Scientist: The starting design is a nanobody against a bacterial DUF7336 domain-containing protein, with each chain numbered sequentially.

Target: MNKVYTLSHKHTFEDEHIDEKLIGVFSSKDEALNELENYKKLEGFRDYLGGFYIQECVIDKIDNSVLNELIKTLQSDLLA

Nanobody: EVQLVESGGGLVQAGGSLRLSCVASGINFRLYFMAWYRQPPGNERDWVATIARNRPNYADSVKGRFTVSRDNAKNTLYLQMNSLEPEDTATYYCWDLQHNIWGQGTLVTVSS

A model of the two together, with the target as the first chain:
């Protein structure tokens, strides 16, 4: 049974539209928390710190090698 | 709240093709981390494909035959299934991994 941790940021604007971003997918909660610390400093995030959340996701029946590739891909594609 | 609705399933002859759709309803979200699973009759759910933003990955059993894609403008995830085999018979589910939401499923039957 494979677990991953997603780090996301959700911001609800005054007109009630929602901006939600997937920041990354991590193999441990500690890695997600470390990346959260980096994102706290960025424009668009630092003024809305309450929008960050981490979620544990159980991914059944997926090979660990595929899961690790997904994690690397998502981390490398964040914020250019 | 986000809901996922699959469609496009049906009866098809072996060697045929189907395109499944998964439409997300809800406001202001993107289908960044999504998967397709399938449950053959009397069996457990099996992973079929994952898409992480623009990077797809496939189970070995479907690689080269199935293609996952996403249309952000329509909030829709697709699964193009080609060269279908009787072993592909299953209920197909889309899964929003980011929000841990499953669709209701669409049945695909591949006859010999």

How does it sit?

Colleague: All structures and binding effects here are computed, not measured. The binder's CDR1 and CDR3 lie against the target's strands, around Leu22 and Ile59, while CDR2 covers the helix from Val66 to Asp77. The binder's framework joins in, with Glu44 forming a salt bridge to the target's Lys61.

Scientist: The binder's Phe33 packs against the target's Leu22, Val25, Leu70 and Leu74, and its Gln98 hydrogen-bonds to Ser8 and rests on Leu22. Can I order arginine in place of Phe33 and tryptophan in place of Gln98 without losing binding?

Colleague: No, predicted binding drops, so the start remains the working design. The mutant has no reliable placement. A charge in that greasy patch may be costly, as may losing the Ser8 bond.

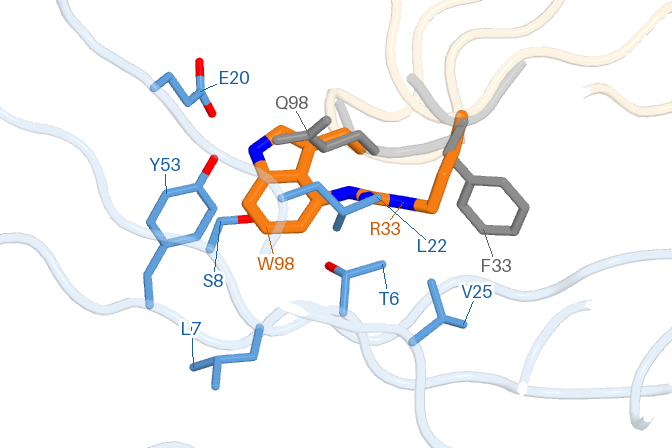
Arg33 and Trp98 laid onto the earlier pose near target Ser8, Leu22 and Val25, with old side chains gray, new ones orange and target residues blue. In every panel, a dashed line is a polar contact in that particular model; the text follows the consensus of the predictions, so the two can differ.

Scientist: Asn28 rests on the target's His17, and Asn100 grazes Gln55. What do aspartate in place of Asn28 and leucine in place of Asn100 do to affinity?

Colleague: They lower it, by prediction. No trustworthy pose emerges, and those light contacts don't explain why.

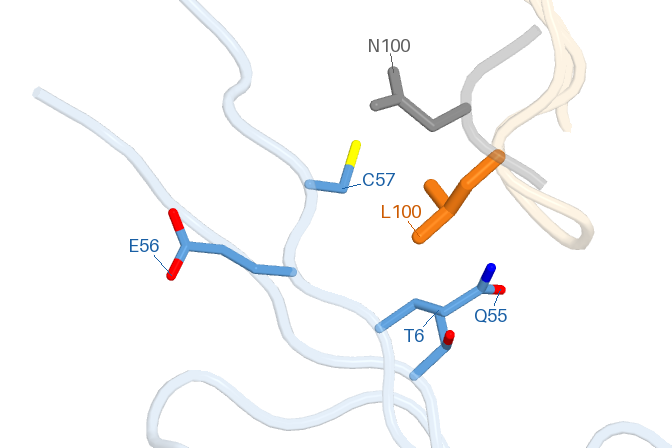
Leucine in place of Asn100, near target Gln55 and Glu56.

Scientist: Tyr32 packs on the target's Leu22, and Leu97 on Ile59. Any binding penalty from phenylalanine in place of both?

Colleague: Yes, a predicted penalty, with the pose left uncertain. The lost hydroxyl or the extra bulk at 97 could be responsible.

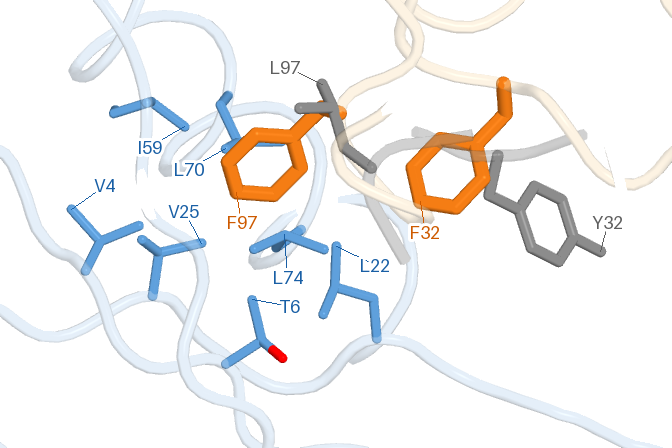
Phenylalanine at 32 and 97, near target Leu22 and Ile59.

Scientist: Can I safely order leucine in place of Phe29, which brushes the target's Glu20, and arginine in place of Tyr32, which lies on Leu22?

Colleague: No, binding is expected to drop. The mutant doesn't dock convincingly; perhaps arginine covers Leu22 less well than tyrosine.

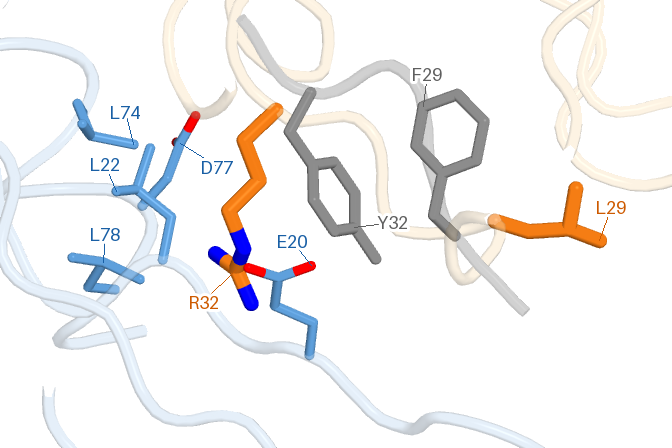
Leu29 and Arg32, near target Glu20 and Leu22.

Scientist: Arg53 lies against the target's Leu74, Asp77 and Leu78, and Asn57 against Val66. What do lysine in place of Arg53 and tryptophan in place of Asn57 do?

Colleague: They raise predicted affinity, and this becomes the working design. Lys53 packs on the target's Leu22 and hydrogen-bonds to the Ile23 backbone. Trp57 spreads over Val66, Glu69, Leu70, Thr73 and Leu74. A broad ring plausibly suits that largely hydrophobic helix face, though either swap could supply the gain.

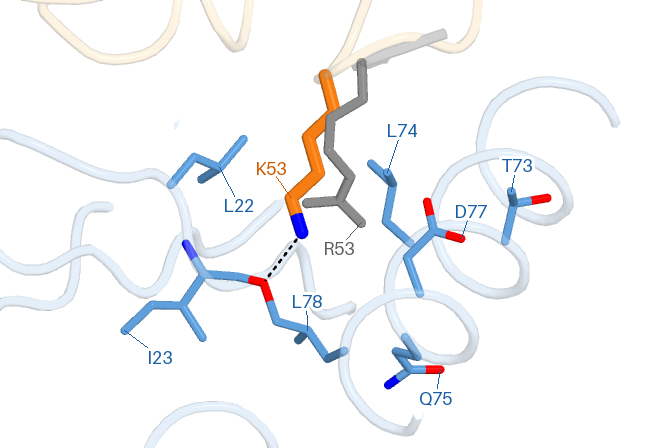
Lysine in place of Arg53, near target Leu22, Ile23 and Leu74.

Scientist: Any penalty from asparagine in place of Trp57, on that helix, with leucine in place of Gln98, which bonds to the target's Ser8?

Colleague: Yes, a large predicted one, and no dependable pose. Asparagine covers much less surface and leucine's side chain cannot hydrogen-bond, so both may hurt.

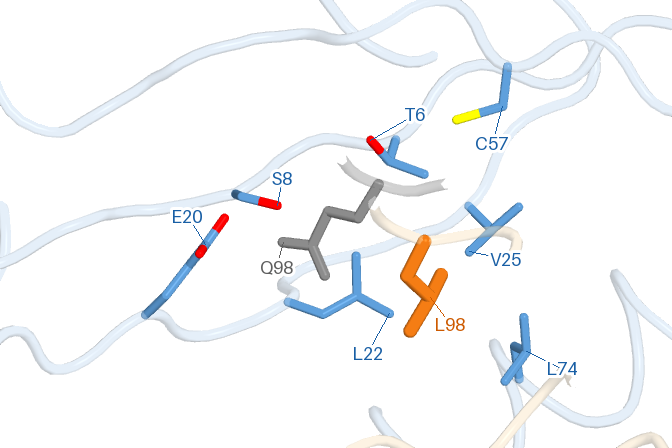
Leucine in place of Gln98, near target Thr6, Ser8 and Leu22.

Scientist: Phe29 still skims the target's Glu20, while Phe33 now contacts Val4, Thr6, Cys57 and Ile59. Can I order threonine in place of Phe29 and tyrosine in place of Phe33 without worry?

Colleague: No, predicted binding falls sharply and the placement becomes unreliable. Burying a hydroxyl at 33 could be costly, or the loop may need Phe29 for its shape.

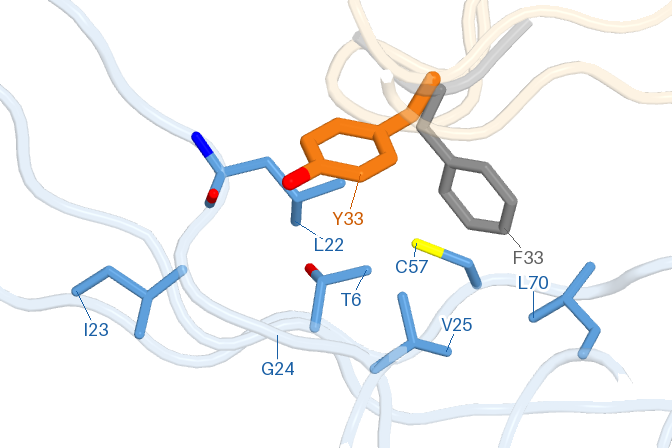
Tyrosine in place of Phe33, laid onto the earlier pose near target Thr6, Val25 and Cys57.

Scientist: Asn28 grazes the target's Ile18, and Ala52 packs on Leu74. What does glycine in place of each do to affinity?

Colleague: It lowers the computed affinity. Gly28 still grazes Ile18, but Gly52 only brushes Asp77. The binder's Phe33 trades the target's Val4, Thr6 and Ile59 for Val25, Leu74 and Leu78. Glycines may loosen the loops that position it.

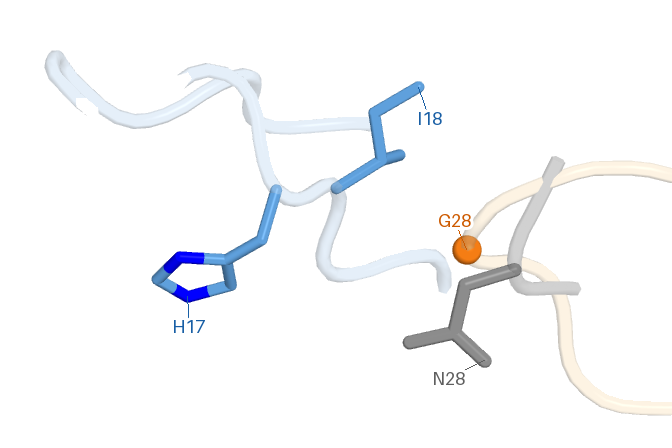
Glycine in place of Asn28, near target His17 and Ile18.

Scientist: Lys53 contacts the target's Leu22 and Ile23 backbone, and Arg55 forms a salt bridge with Glu69. Any penalty from proline in place of Lys53 and lysine in place of Arg55?

Colleague: Yes, a modelled penalty, without a credible pose. Proline cannot donate a hydrogen bond and may distort CDR2, while lysine has less reach than arginine.

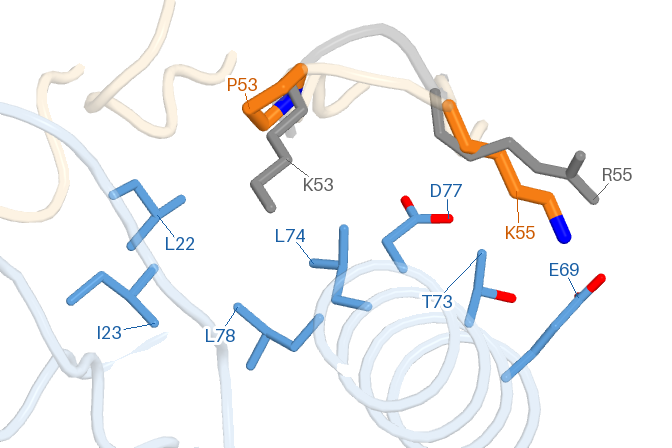
Pro53 and Lys55 laid onto the earlier pose near target Ile23, Glu69 and Asp77.

Scientist: Trp95 just brushes the target's Val58, and Asn100 has no lasting contact. Can I order glutamine in place of Trp95 and lysine in place of Asn100 without losing binding?

Colleague: Yes, predicted binding improves greatly, making this the working design. Gln95 makes no steady contact, but Lys100 hydrogen-bonds to the target's Glu56 backbone, and the binder's Arg45 backbone bonds to Lys61. Lysine's reach may secure the strand edge, and shedding tryptophan's bulk may improve the fit.

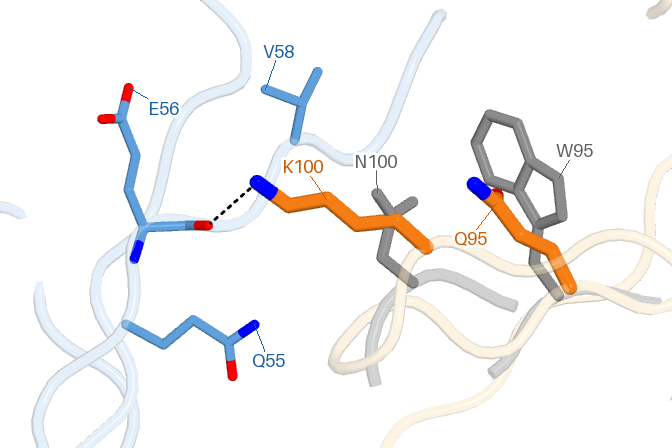
Gln95 and Lys100, near target Gln55, Glu56 and Val58.

Scientist: Arg30 forms a salt bridge with the target's Asp19, and Ala52 now lightly touches Leu22 and Leu74. What do serine in place of Arg30 and tyrosine in place of Ala52 do?

Colleague: Nothing meaningful; predicted affinity holds, so neither is kept. Tyr52 packs on the target's Gly24, Val25 and Leu74 and bonds to the Val25 backbone. Ser30 loses contact, and the binder's Asn28 and Tyr32 give up some packing. Gains and losses may cancel.

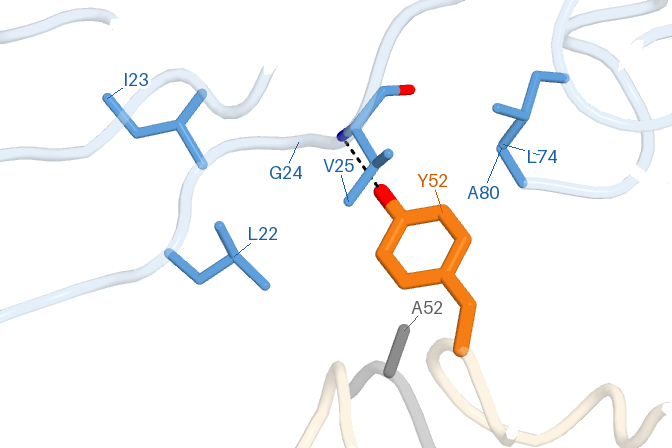
Tyrosine in place of Ala52, near target Gly24, Val25 and Leu74.

Scientist: Any penalty from asparagine in place of Arg30, Asp19's partner, and arginine in place of Gln98, which bonds to the target's Ser8 and, through its backbone, Gln55?

Colleague: None; it's a predicted bonus, and the working design takes both. Asn30 hydrogen-bonds to the side chain and backbone of the target's Glu20. Arg98 keeps glutamine's bonds and adds packing on Thr6 and Leu22. Both seem to fit the strands more closely, but their shares are unknown.

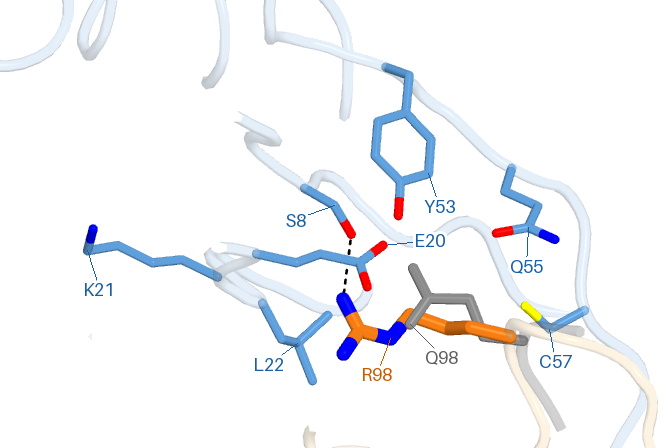
Arginine in place of Gln98, near target Ser8, Leu22 and Gln55.

Scientist: Trp57 covers the target's Val66, Leu70, Thr73 and Leu74, and Arg98 has those strand contacts. Can I safely order methionine in place of Trp57 and asparagine in place of Arg98?

Colleague: No, binding is expected to drop steeply. Met57 touches the target's Val66, Glu69 and Leu70 but misses Thr73 and Leu74. Asn98 bonds to Thr6, Ser8 and Tyr53 but loses Leu22 and Gln55. The new bonds apparently don't repay those losses.

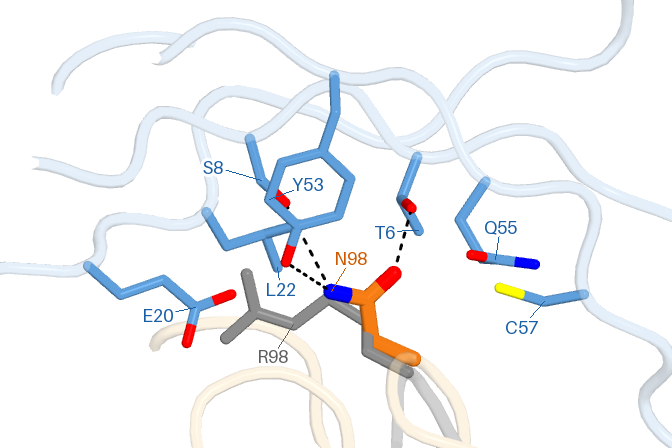
Asparagine in place of Arg98, near target Thr6, Ser8 and Tyr53.

Scientist: Arg55 now packs on the target's Thr73 and pairs with Asp77, and Leu97 rests on Ile59. What do lysine in place of Arg55 and phenylalanine in place of Leu97 do?

Colleague: They lower predicted affinity. Lys55 keeps Thr73 but loses the salt bridge. Phe97 adds the target's Cys57, yet the binder's Arg45 loses its bond to Lys61. The missing polar links may outweigh the extra packing.

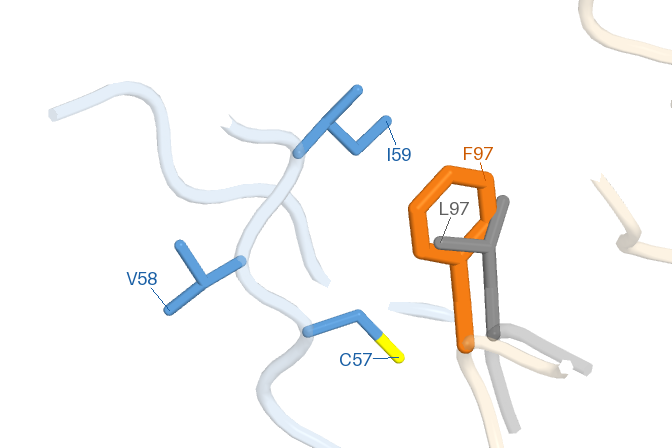
Phenylalanine in place of Leu97, near target Cys57 and Ile59.

Scientist: Asn30 holds the target's Glu20, and Tyr32 covers Leu22. Any penalty from serine in place of Asn30 and threonine in place of Tyr32?

Colleague: Yes, a computed penalty. Ser30 has no stable contact and Thr32 only skims Leu22, probably because both are too short.

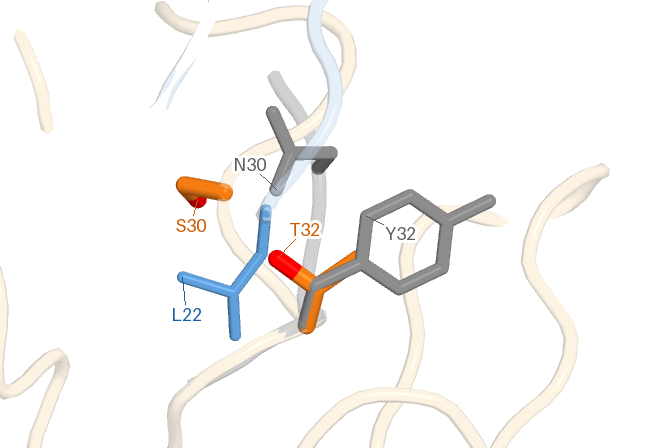
Ser30 and Thr32 near target Leu22, with the old binder laid onto the new pose.

Scientist: Thr50 grazes the target's Ile59, Ile62 and Leu70, and Lys100 bonds to the Glu56 backbone. Can I order isoleucine in place of Thr50 and phenylalanine in place of Lys100 without worry?

Colleague: No, predicted binding drops. Ile50 packs against the residues threonine grazed, but Phe100 makes no lasting contact and the binder's Arg45 again loses Lys61. Those lost bonds may hide any benefit from isoleucine.

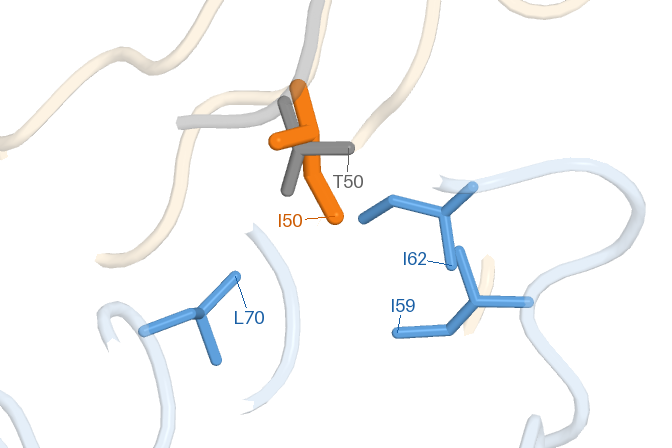
Isoleucine in place of Thr50, near target Ile59, Ile62 and Leu70.

Scientist: Ile27 brushes the target's Glu16, and Arg98 contacts Thr6, Ser8, Leu22 and Gln55. What do phenylalanine in place of Ile27 and histidine in place of Arg98 do?

Colleague: They lower modelled affinity. Phe27 finds no steady partner. His98 bonds to the target's Thr6, Ser8 and Gln55 but leaves Leu22, and the binder's Phe33 loses Val25. The contacts don't settle which swap is responsible.

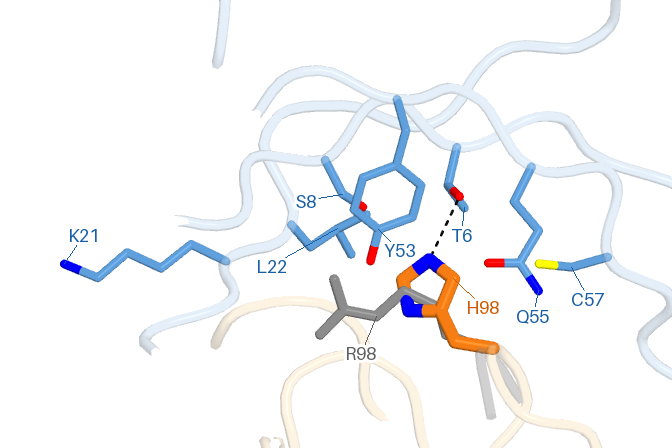
Histidine in place of Arg98, near target Thr6, Ser8 and Gln55.

Scientist: Asn28 now packs on the target's Ile18 and bonds to its backbone and Glu16's. Any penalty from isoleucine in place of Asn28, with glutamine in place of Arg98 on those same strands?

Colleague: None predicted, and no bonus either, so the working design stays. Ile28 loses contact, but the binder's Phe29 picks up Ile18. Gln98 bonds to the target's Thr6, Ser8 and Gln55 without packing on Leu22. Neither Asn28 nor Arg98 therefore seems essential.

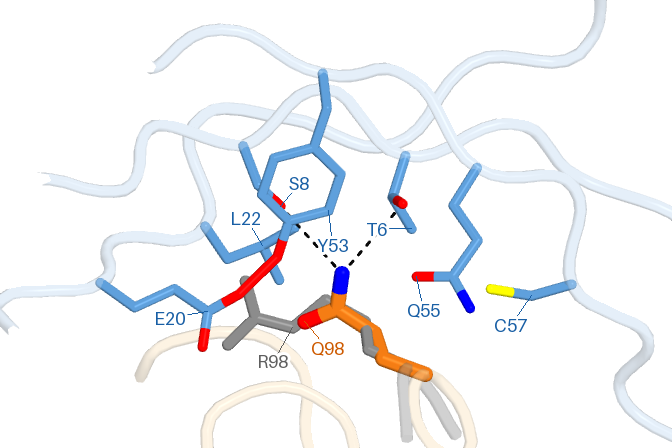
Glutamine in place of Arg98, near target Thr6, Ser8 and Gln55.

Scientist: Which design comes out best overall?

Colleague: The one carrying Asn30, Lys53, Trp57, Gln95, Arg98 and Lys100, predicted to bind far better than the start, with a confidently modelled interface: EVQLVESGGGLVQAGGSLRLSCVASGINFNLYFMAWYRQPPGNERDWVATIAKNRPWYADSVKGRFTVSRDNAKNTLYLQMNSLEPEDTATYYCQDLRHKIWGQGTLVTVSS

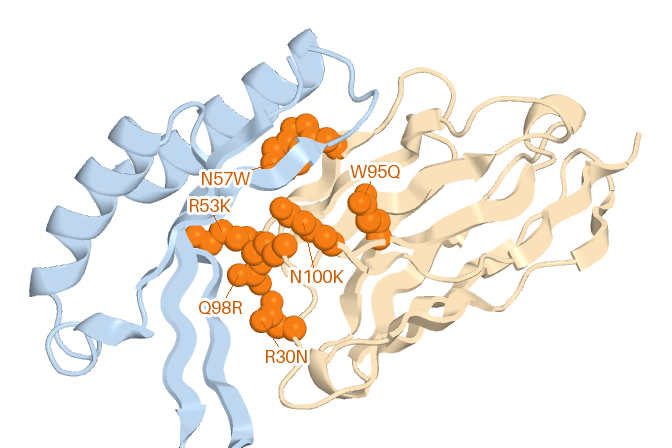
The final complex, target pale blue and binder pale orange, with side chains that differ from the start as orange spheres.

Scientist: So what does this target want from a binder?

Colleague: The predictions favor a hydrophobic center with polar anchors around it, though paired swaps leave individual credit uncertain. For packing, they favor the binder's Phe33, Tyr32 and Leu97 against the target's strands around Leu22, Val25 and Ile59, with Trp57 across the helix from Val66 to Leu74.

For anchors, they favor Asn30 at the target's Glu20, Lys53 at Ile23, Arg55 at Asp77 and Lys100 at Glu56, alongside a smaller, polar residue at 95. Position 98 does best with a long hydrogen-bonding side chain, arginine or glutamine, reaching Ser8. The framework's Tyr37, Glu44, Arg45 and Trp47 hold the target's loop from Asp60 to Ile62.

They argue against a charge or hydroxyl at 33, smaller residues at 57, glycines at 28 and 52, and hydrophobic replacements at 98 or 100. Extra packing is not worth chasing when polar anchors are lost with it.